The target is the Co2+/Mg2+ efflux protein ApaG from Bacteroidota.

Target sequence: MKLARQISSIQVSAKVEYLFAQSIPDQHQFVFKYTISIFNGSLEYITIWSREWTITDAVGKTLFVKGAGIVGQTPCIAPGSTHTYSSFCNFSTEWGRMRGCYWATDASGASVKIDIPAFLLHSVALLN

Starting minibinder sequence: MTEEEISKEIKKRIKELEKIVKSGDEIKLHKKGHEFIDFAGEQNSEKARKAAIYVLNLLQPLP

Predicted complex (target, then binder):
Amino acid sequence: MKLARQISSIQVSAKVEYLFAQSIPDQHQFVFKYTISIFNGSLEYITIWSREWTITDAVGKTLFVKGAGIVGQTPCIAPGSTHTYSSFCNFSTEWGRMRGCYWATDASGASVKIDIPAFLLHSVALLN
Amino acid sequence: MTEEEISKEIKKRIKELEKIVKSGDEIKLHKKGHEFIDFAGEQNSEKARKAAIYVLNLLQPLP
Repeated sequence: MKLARQISSIQVSAKVEYLFAQSIPDQHQFVFKYTISIFNGSLEYITIWSREWTITDAVGKTLFVKGAGIVGQTPCIAPGSTHTYSSFCNFSTEWGRMRGCYWATDASGASVKIDIPAFLLHSVALLN
Repeated sequence: MTEEEISKEIKKRIKELEKIVKSGDEIKLHKKGHEFIDFAGEQNSEKARKAAIYVLNLLQPLP
């Protein structure tokens, strides 16, 4: 049984960019770049060692991803610091959603679960 | 770049990426894969777009 505490002082945000130049809409390939920022507002060093994603397209097709590290690294985030990384994904639909969590350890070695709030990936800017 | 130059560069980079996949070097794969996706976006080329999709599949499960 995995026992992990939630820490509200760690905040995760996402920015999404539709990659028009890499996409092939008439072949149902919609490519996105997403940039994740993980702010450690706690007083402790936090080390992230794995991630889990739930990725859902516009027709409800869902992919689950579970893997060690993030982009090949296990970042250690100092108190008050932000770790930022980018990655890519593609959907067969014009939009989709991603959500998930990171698994981390605090300074005492205790397990920490860091939630990734759901964010929208859309080939058209919704509020622009 | 000419279309011939783009095709040659794509072939070269994909061959390198496939070797990195076999090596298991996730840090290098992520770095070189992302460089390829950016390179493909700089080309006005359908071949580069299709190659970008192929490379995205090589990067799974790296979302």

All structures and binding effects here are computed predictions that only experiments could confirm.

Does E46D+L56S disrupt the binder's association with the target? No, predicted association is greatly promoted, and this variant becomes the parent, the design on which mutations are made and judged. In the binder's third helix, L56 lies against target V31, F88 and N90, whereas the smaller serine hydrogen-bonds to N90. Binder position 46 gives up only glancing contacts, and binder H34 gains a hydrogen bond to the backbone of target S86. Removing leucine's bulk may let the helices settle better, though neither mutation is tested alone.

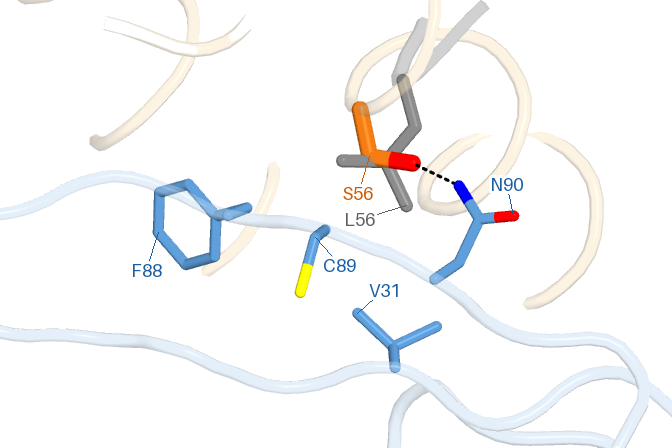
L56S beside target V31, F88 and N90, with the old side chain gray, the new one orange and target residues blue. These views use one predicted model apiece and draw its polar contacts as dashes; only those that persist from model to model count as bonds in the text.

What's the verdict on D38T? Unfavourable, with weaker predicted binding, so the parent stays. Both side chains merely graze target Q22 from the second helix, and the contacts do not explain the loss. Threonine branches close to the backbone and may suit this helix poorly.

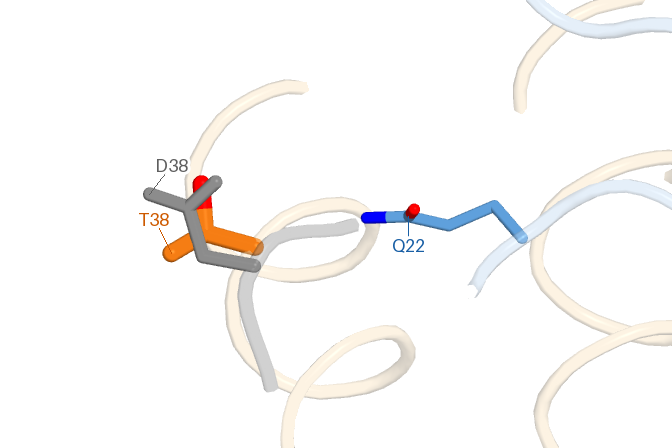
D38T beside target Q22.

If R49A+A52L+L62I were made, would you call the result a stronger or weaker binder? Much weaker, by prediction, with no reliable binding arrangement. In the parent's third helix, R49 hydrogen-bonds to the backbone of target A21, A52 rests against target Q22, and L62 meets target I55 and C89. Alanine cannot make arginine's bond, and leucine at 52 may crowd the target, but the blame cannot be divided.

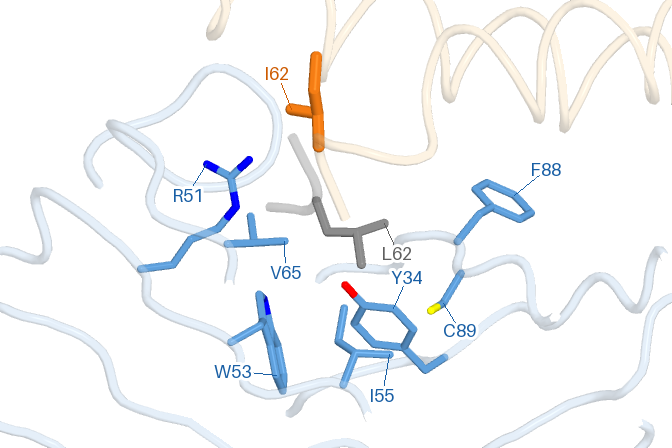
L62I among target R51, I55 and C89.

Should you prioritize E26P+A52Y when choosing which binders to make? No, deprioritize it; predicted binding falls sharply, and the binder's placement becomes uncertain. The parent's E26, in the second helix, touches the target loop at V71 and G72. Proline restricts the backbone, while tyrosine may be too large for alanine's place beside target Q22. Either could be responsible.

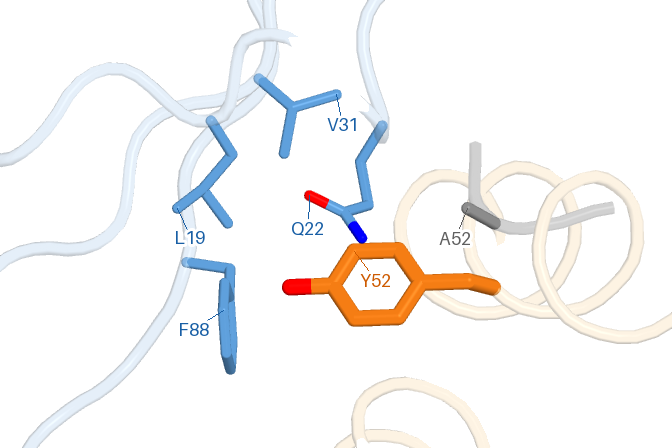
A52Y near target L19, Q22, V31 and F88.

Does I37L+I53H+P61M disrupt association with the target? Yes, modelled association is disrupted. Binder H53 gains a hydrogen bond to target N90 but gives up isoleucine's nonpolar contacts with target I24 and V31. Binder M61 loses proline's backbone bond to target R51, and L37 keeps its contact with target F88 but fits less closely against Q22. The new contacts apparently do not repay these losses.

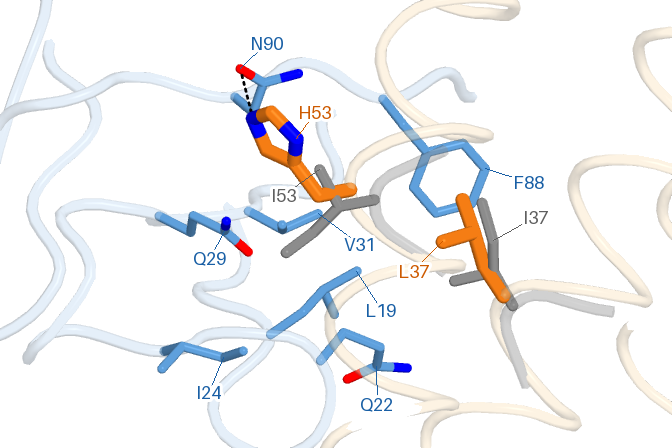
I53H and I37L with target Q22, I24, V31, F88 and N90.

What's the verdict on P63F? Strongly unfavourable, with much weaker predicted binding. The binder's terminal proline makes backbone hydrogen bonds to target Y34, W53 and Y85. Phenylalanine still touches target V71 and S87 but makes none of those bonds, and neighbouring binder L62 leaves target I55 and C89. The bulky ring may keep the chain end from its polar partners while offering no hydrogen bonds of its own.

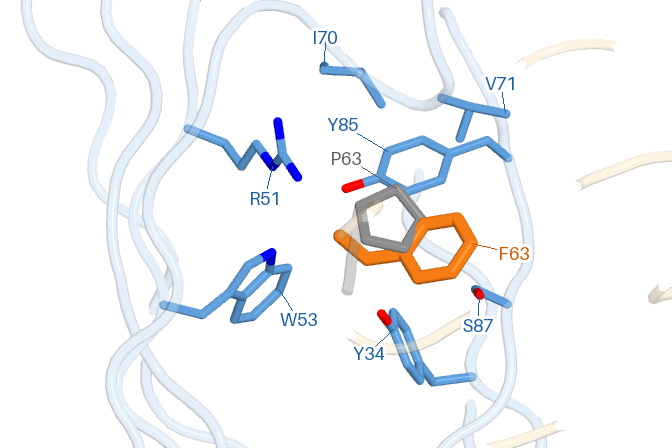
P63F among target Y34, W53, V71, Y85 and S87.

Would K50F+A52G+L59Y give a stronger or weaker binder? Far weaker, the prediction says. Binder F50 gains contact with target I24, but G52 loses target Q22 and Y59 loses target F88, and the whole binder shifts. Glycine removes alanine's methyl group and tends to loosen helices, which may contribute, although all three third-helix mutations remain suspects.

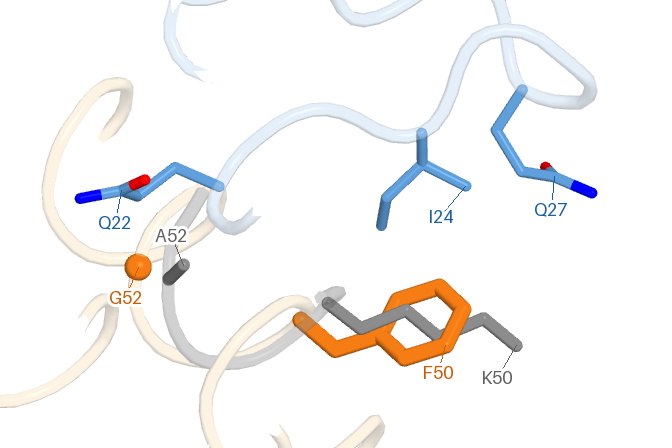
K50F and A52G near target Q22, I24 and Q27.

Should you prioritize P63Q? There is no particular reason to; predicted binding is about the same, and the parent keeps proline. Glutamine hydrogen-bonds to target Y34 and the backbone of F88, while its own backbone bonds to target R51 and W53. This new polar network plausibly offsets what goes, including proline's bond to target Y85 and binder L59's contact with target F88.

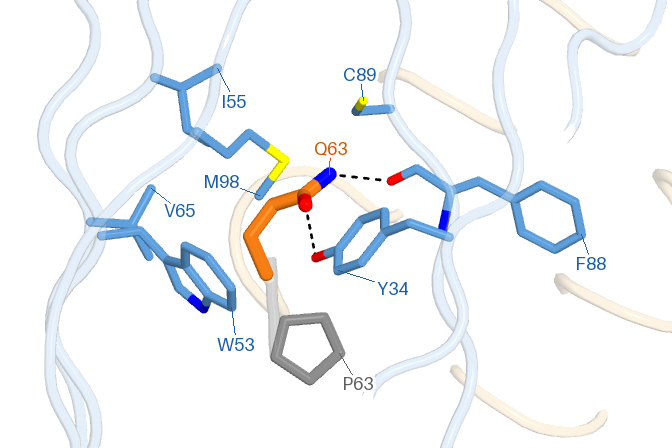
P63Q among target Y34, W53, I55, V65 and F88.

Does R49L+K50E disrupt the binder's association? Yes, predicted association is severely disrupted, and no dependable complex emerges. Leucine cannot reproduce the hydrogen bond from binder R49 to the backbone of target A21. Binder K50 only brushes target I24 and Q27, but together the mutations replace two positive charges with one negative. Lost contacts or altered charge could each matter.

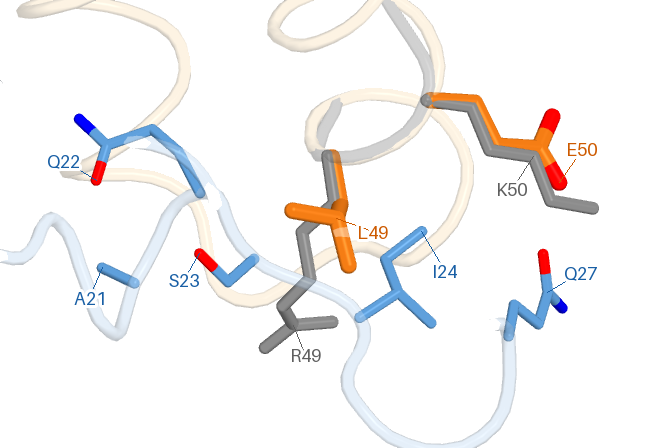
R49L+K50E laid onto the parent's pose, near target A21, Q22, I24 and Q27.

What's the verdict on H34I+G41V+P63K? Very unfavourable: computed binding is far weaker, and the binder has no convincing placement. Isoleucine cannot make the bond from binder H34 to the backbone of target S86. Valine adds bulk where binder G41 skims target A21 and Q22, and lysine replaces the well-connected terminal proline. Their separate effects are unknown.

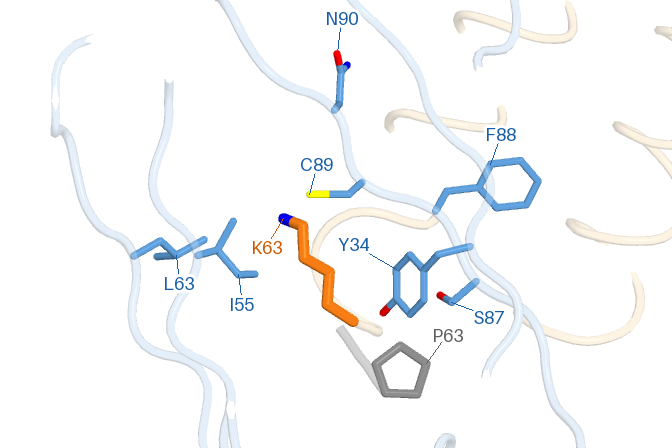
P63K near target Y34, F88, C89 and N90.

If I37M were made, would you expect a stronger or weaker binder? Stronger, by prediction, and this variant becomes the parent. Like isoleucine, methionine lies against target F88 and makes a backbone hydrogen bond to target Q22. Farther away, binder Q60 gains target L63, and binder L62 trades target I55 and C89 for a backbone bond with V71. The contacts offer no clear cause, but a flexible, unbranched side chain may suit both the second helix and the aromatic ring it faces.

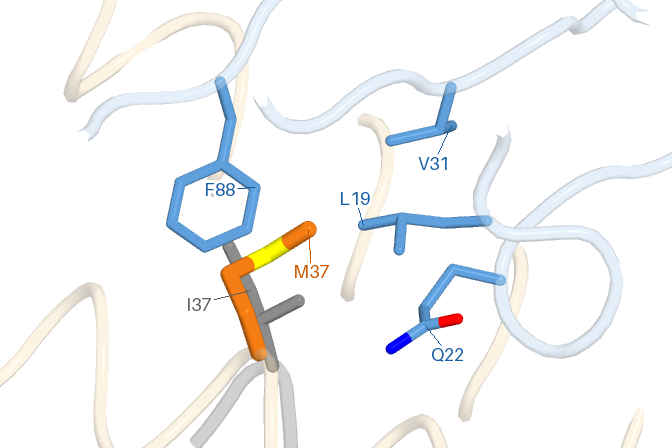
I37M beside target L19, Q22, V31 and F88.

Should K50R+L59V+L62Y be a priority? No; expected binding falls. Binder position 50 stays peripheral, while the shorter V59 scarcely reaches target F88, which leucine contacts well. Binder Y62 loses both the close fit and the backbone bond with target V71. Together these changes suggest a looser hold at the end of the third helix.

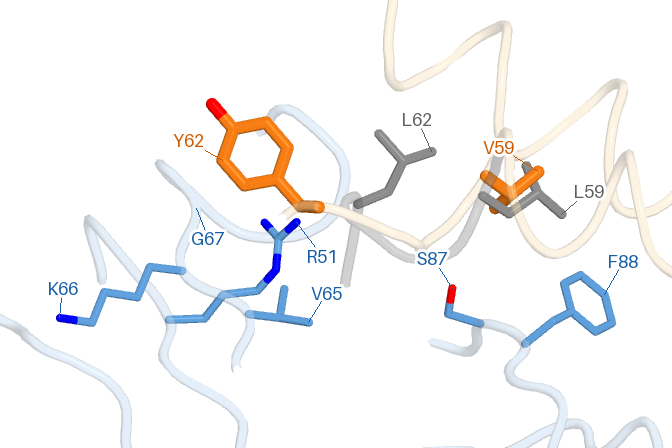
L62Y and L59V near target R51, V65, S87 and F88, with the parent laid onto the variant's pose.

Does I53R+L59Y+L62W disrupt association? Yes, in the model it is badly disrupted. Binder R53 exchanges contact with target I24 for a hydrogen bond to N90, and Y59 still meets target F88. The large W62, however, loses target V71, and the binder's end loses its bond to target Y85. As with histidine at 53, an added bond to target N90 is not enough to rescue the combination.

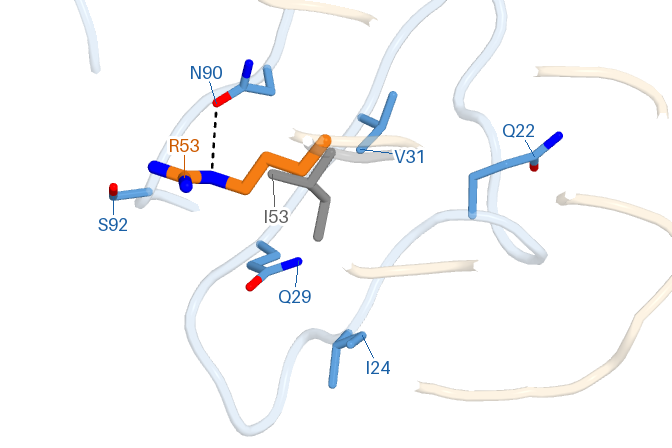
I53R near target I24, Q29, V31 and N90.

What's the verdict on P63R? Neutral. Predicted binding is essentially unchanged, so the parent stays. Proline's backbone bonds to target W53 and Y85 give way to one with R51, and the arginine side chain bonds to target N90 and the backbone of F88. Binder S56 meanwhile loses its bond to N90. As with glutamine, one polar network seems to substitute for another.

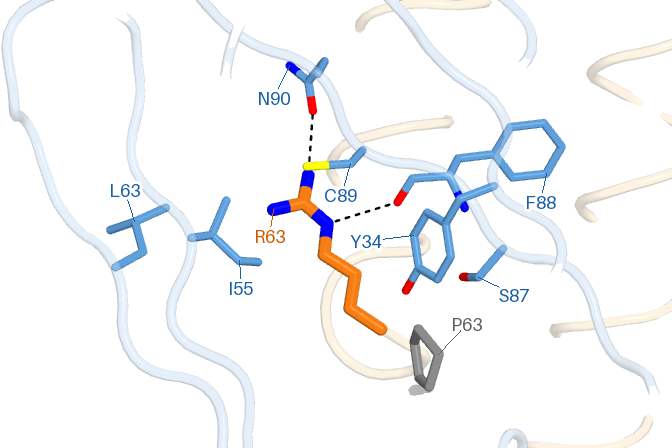
P63R beside target F88, C89 and N90.

If D46E+S56A were made, would the binder be stronger or weaker? Neither; it is predicted to be comparable to the parent and is not kept. Binder A56 cannot make serine's bond to target N90, while the longer E46 reaches target Q27 with a hydrogen bond. These may cancel. Since position 46 is back to its starting residue, the result also hints that the first variant benefits more from losing leucine than from gaining serine.

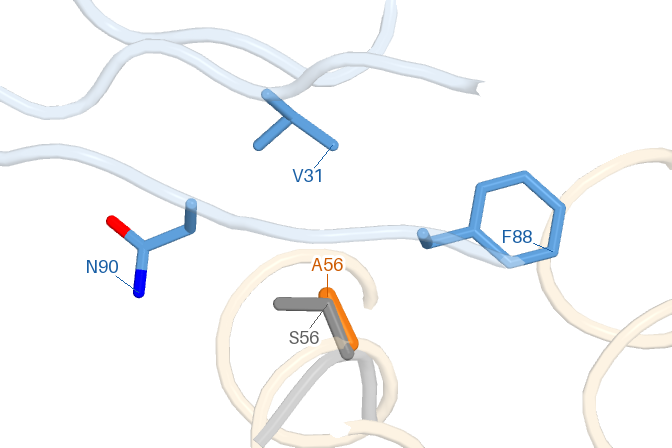
S56A beside target V31, F88 and N90.

Should you prioritize H30N+S56A+P63R? Yes, prioritize it; predicted binding rises, and this variant becomes the parent. In the second helix, N30 keeps histidine's contact with target V71 but loses its bond to the backbone of S86. Binder A56 rests against target N90, while R63 hydrogen-bonds to target N90, R51 and the backbone of F88. Arginine may take over serine's polar role, letting helix-friendly alanine serve at 56. That remains an inference, since P63R alone is neutral and H30N is never isolated.

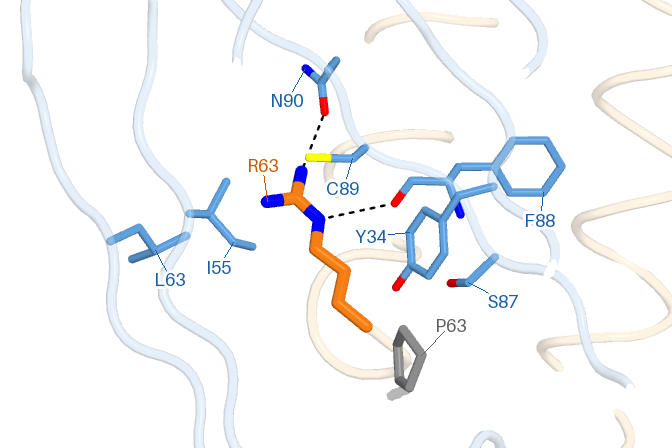
P63R among target Y34, I55, F88, C89 and N90.

Does M37R+R49K+L59I disrupt association with the target? Yes, predicted association is heavily disrupted, with no trustworthy bound structure. Arginine brings a charge to where binder M37 covers target F88, and isoleucine reshapes position 59 against the same ring. Lysine preserves the charge of binder R49, beside target I24, but not its shape. Disturbed nonpolar packing is plausible, though no single mutation can be blamed.

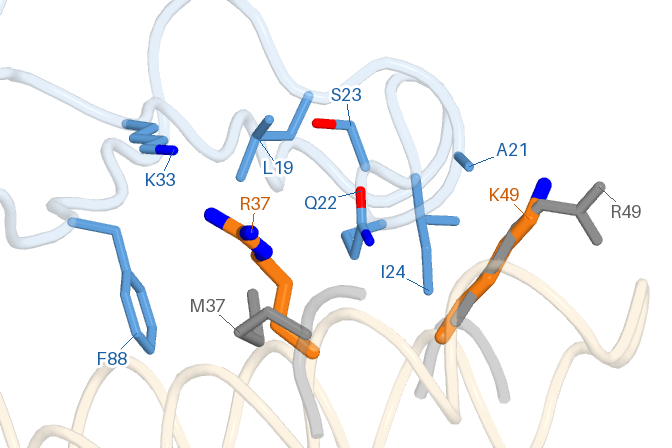
M37R and R49K near target A21, Q22, I24 and F88.

The best design overall carries H30N+I37M+E46D+L56A+P63R relative to the start. It is predicted to bind far better, with a confidently modelled interface.

Final sequence: MTEEEISKEIKKRIKELEKIVKSGDEIKLNKKGHEFMDFAGEQNSDKARKAAIYVANLLQPLR

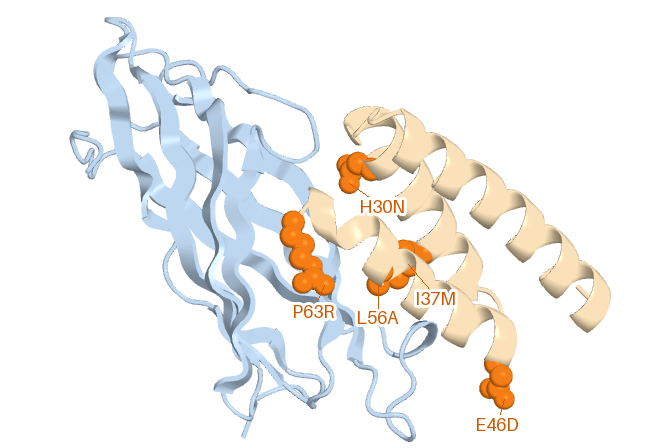
The final complex, with the target pale blue, the binder pale orange and side chains that differ from the start as orange spheres.

The predictions favor a binder that lays two helices across target F88 and its neighbours. Binder H34, M37 and L59 surround that ring, and flexible, nonpolar methionine at 37 is the only mutation to improve predicted binding on its own. Binder E26, I27, N30 and L62 meet the target loop from V71 to Q73, while R49 and I53 reach target I24 and Q29. Small side chains appear to suit two sites: alanine at 52 against target Q22, and alanine or serine at 56 beside target N90. Binder position 63 accepts proline, glutamine or arginine, each of which keeps the chain end hydrogen-bonded to the target.

The predictions disfavor phenylalanine at binder position 63 and threonine at 38. Every variant replacing binder R49, A52, I53, L59 or L62 also fares worse, though always with other mutations present, so keeping those residues is prudent without each being proven essential. Above all, the models favor preserving close nonpolar contacts over adding aromatic bulk or trading those contacts for one more hydrogen bond.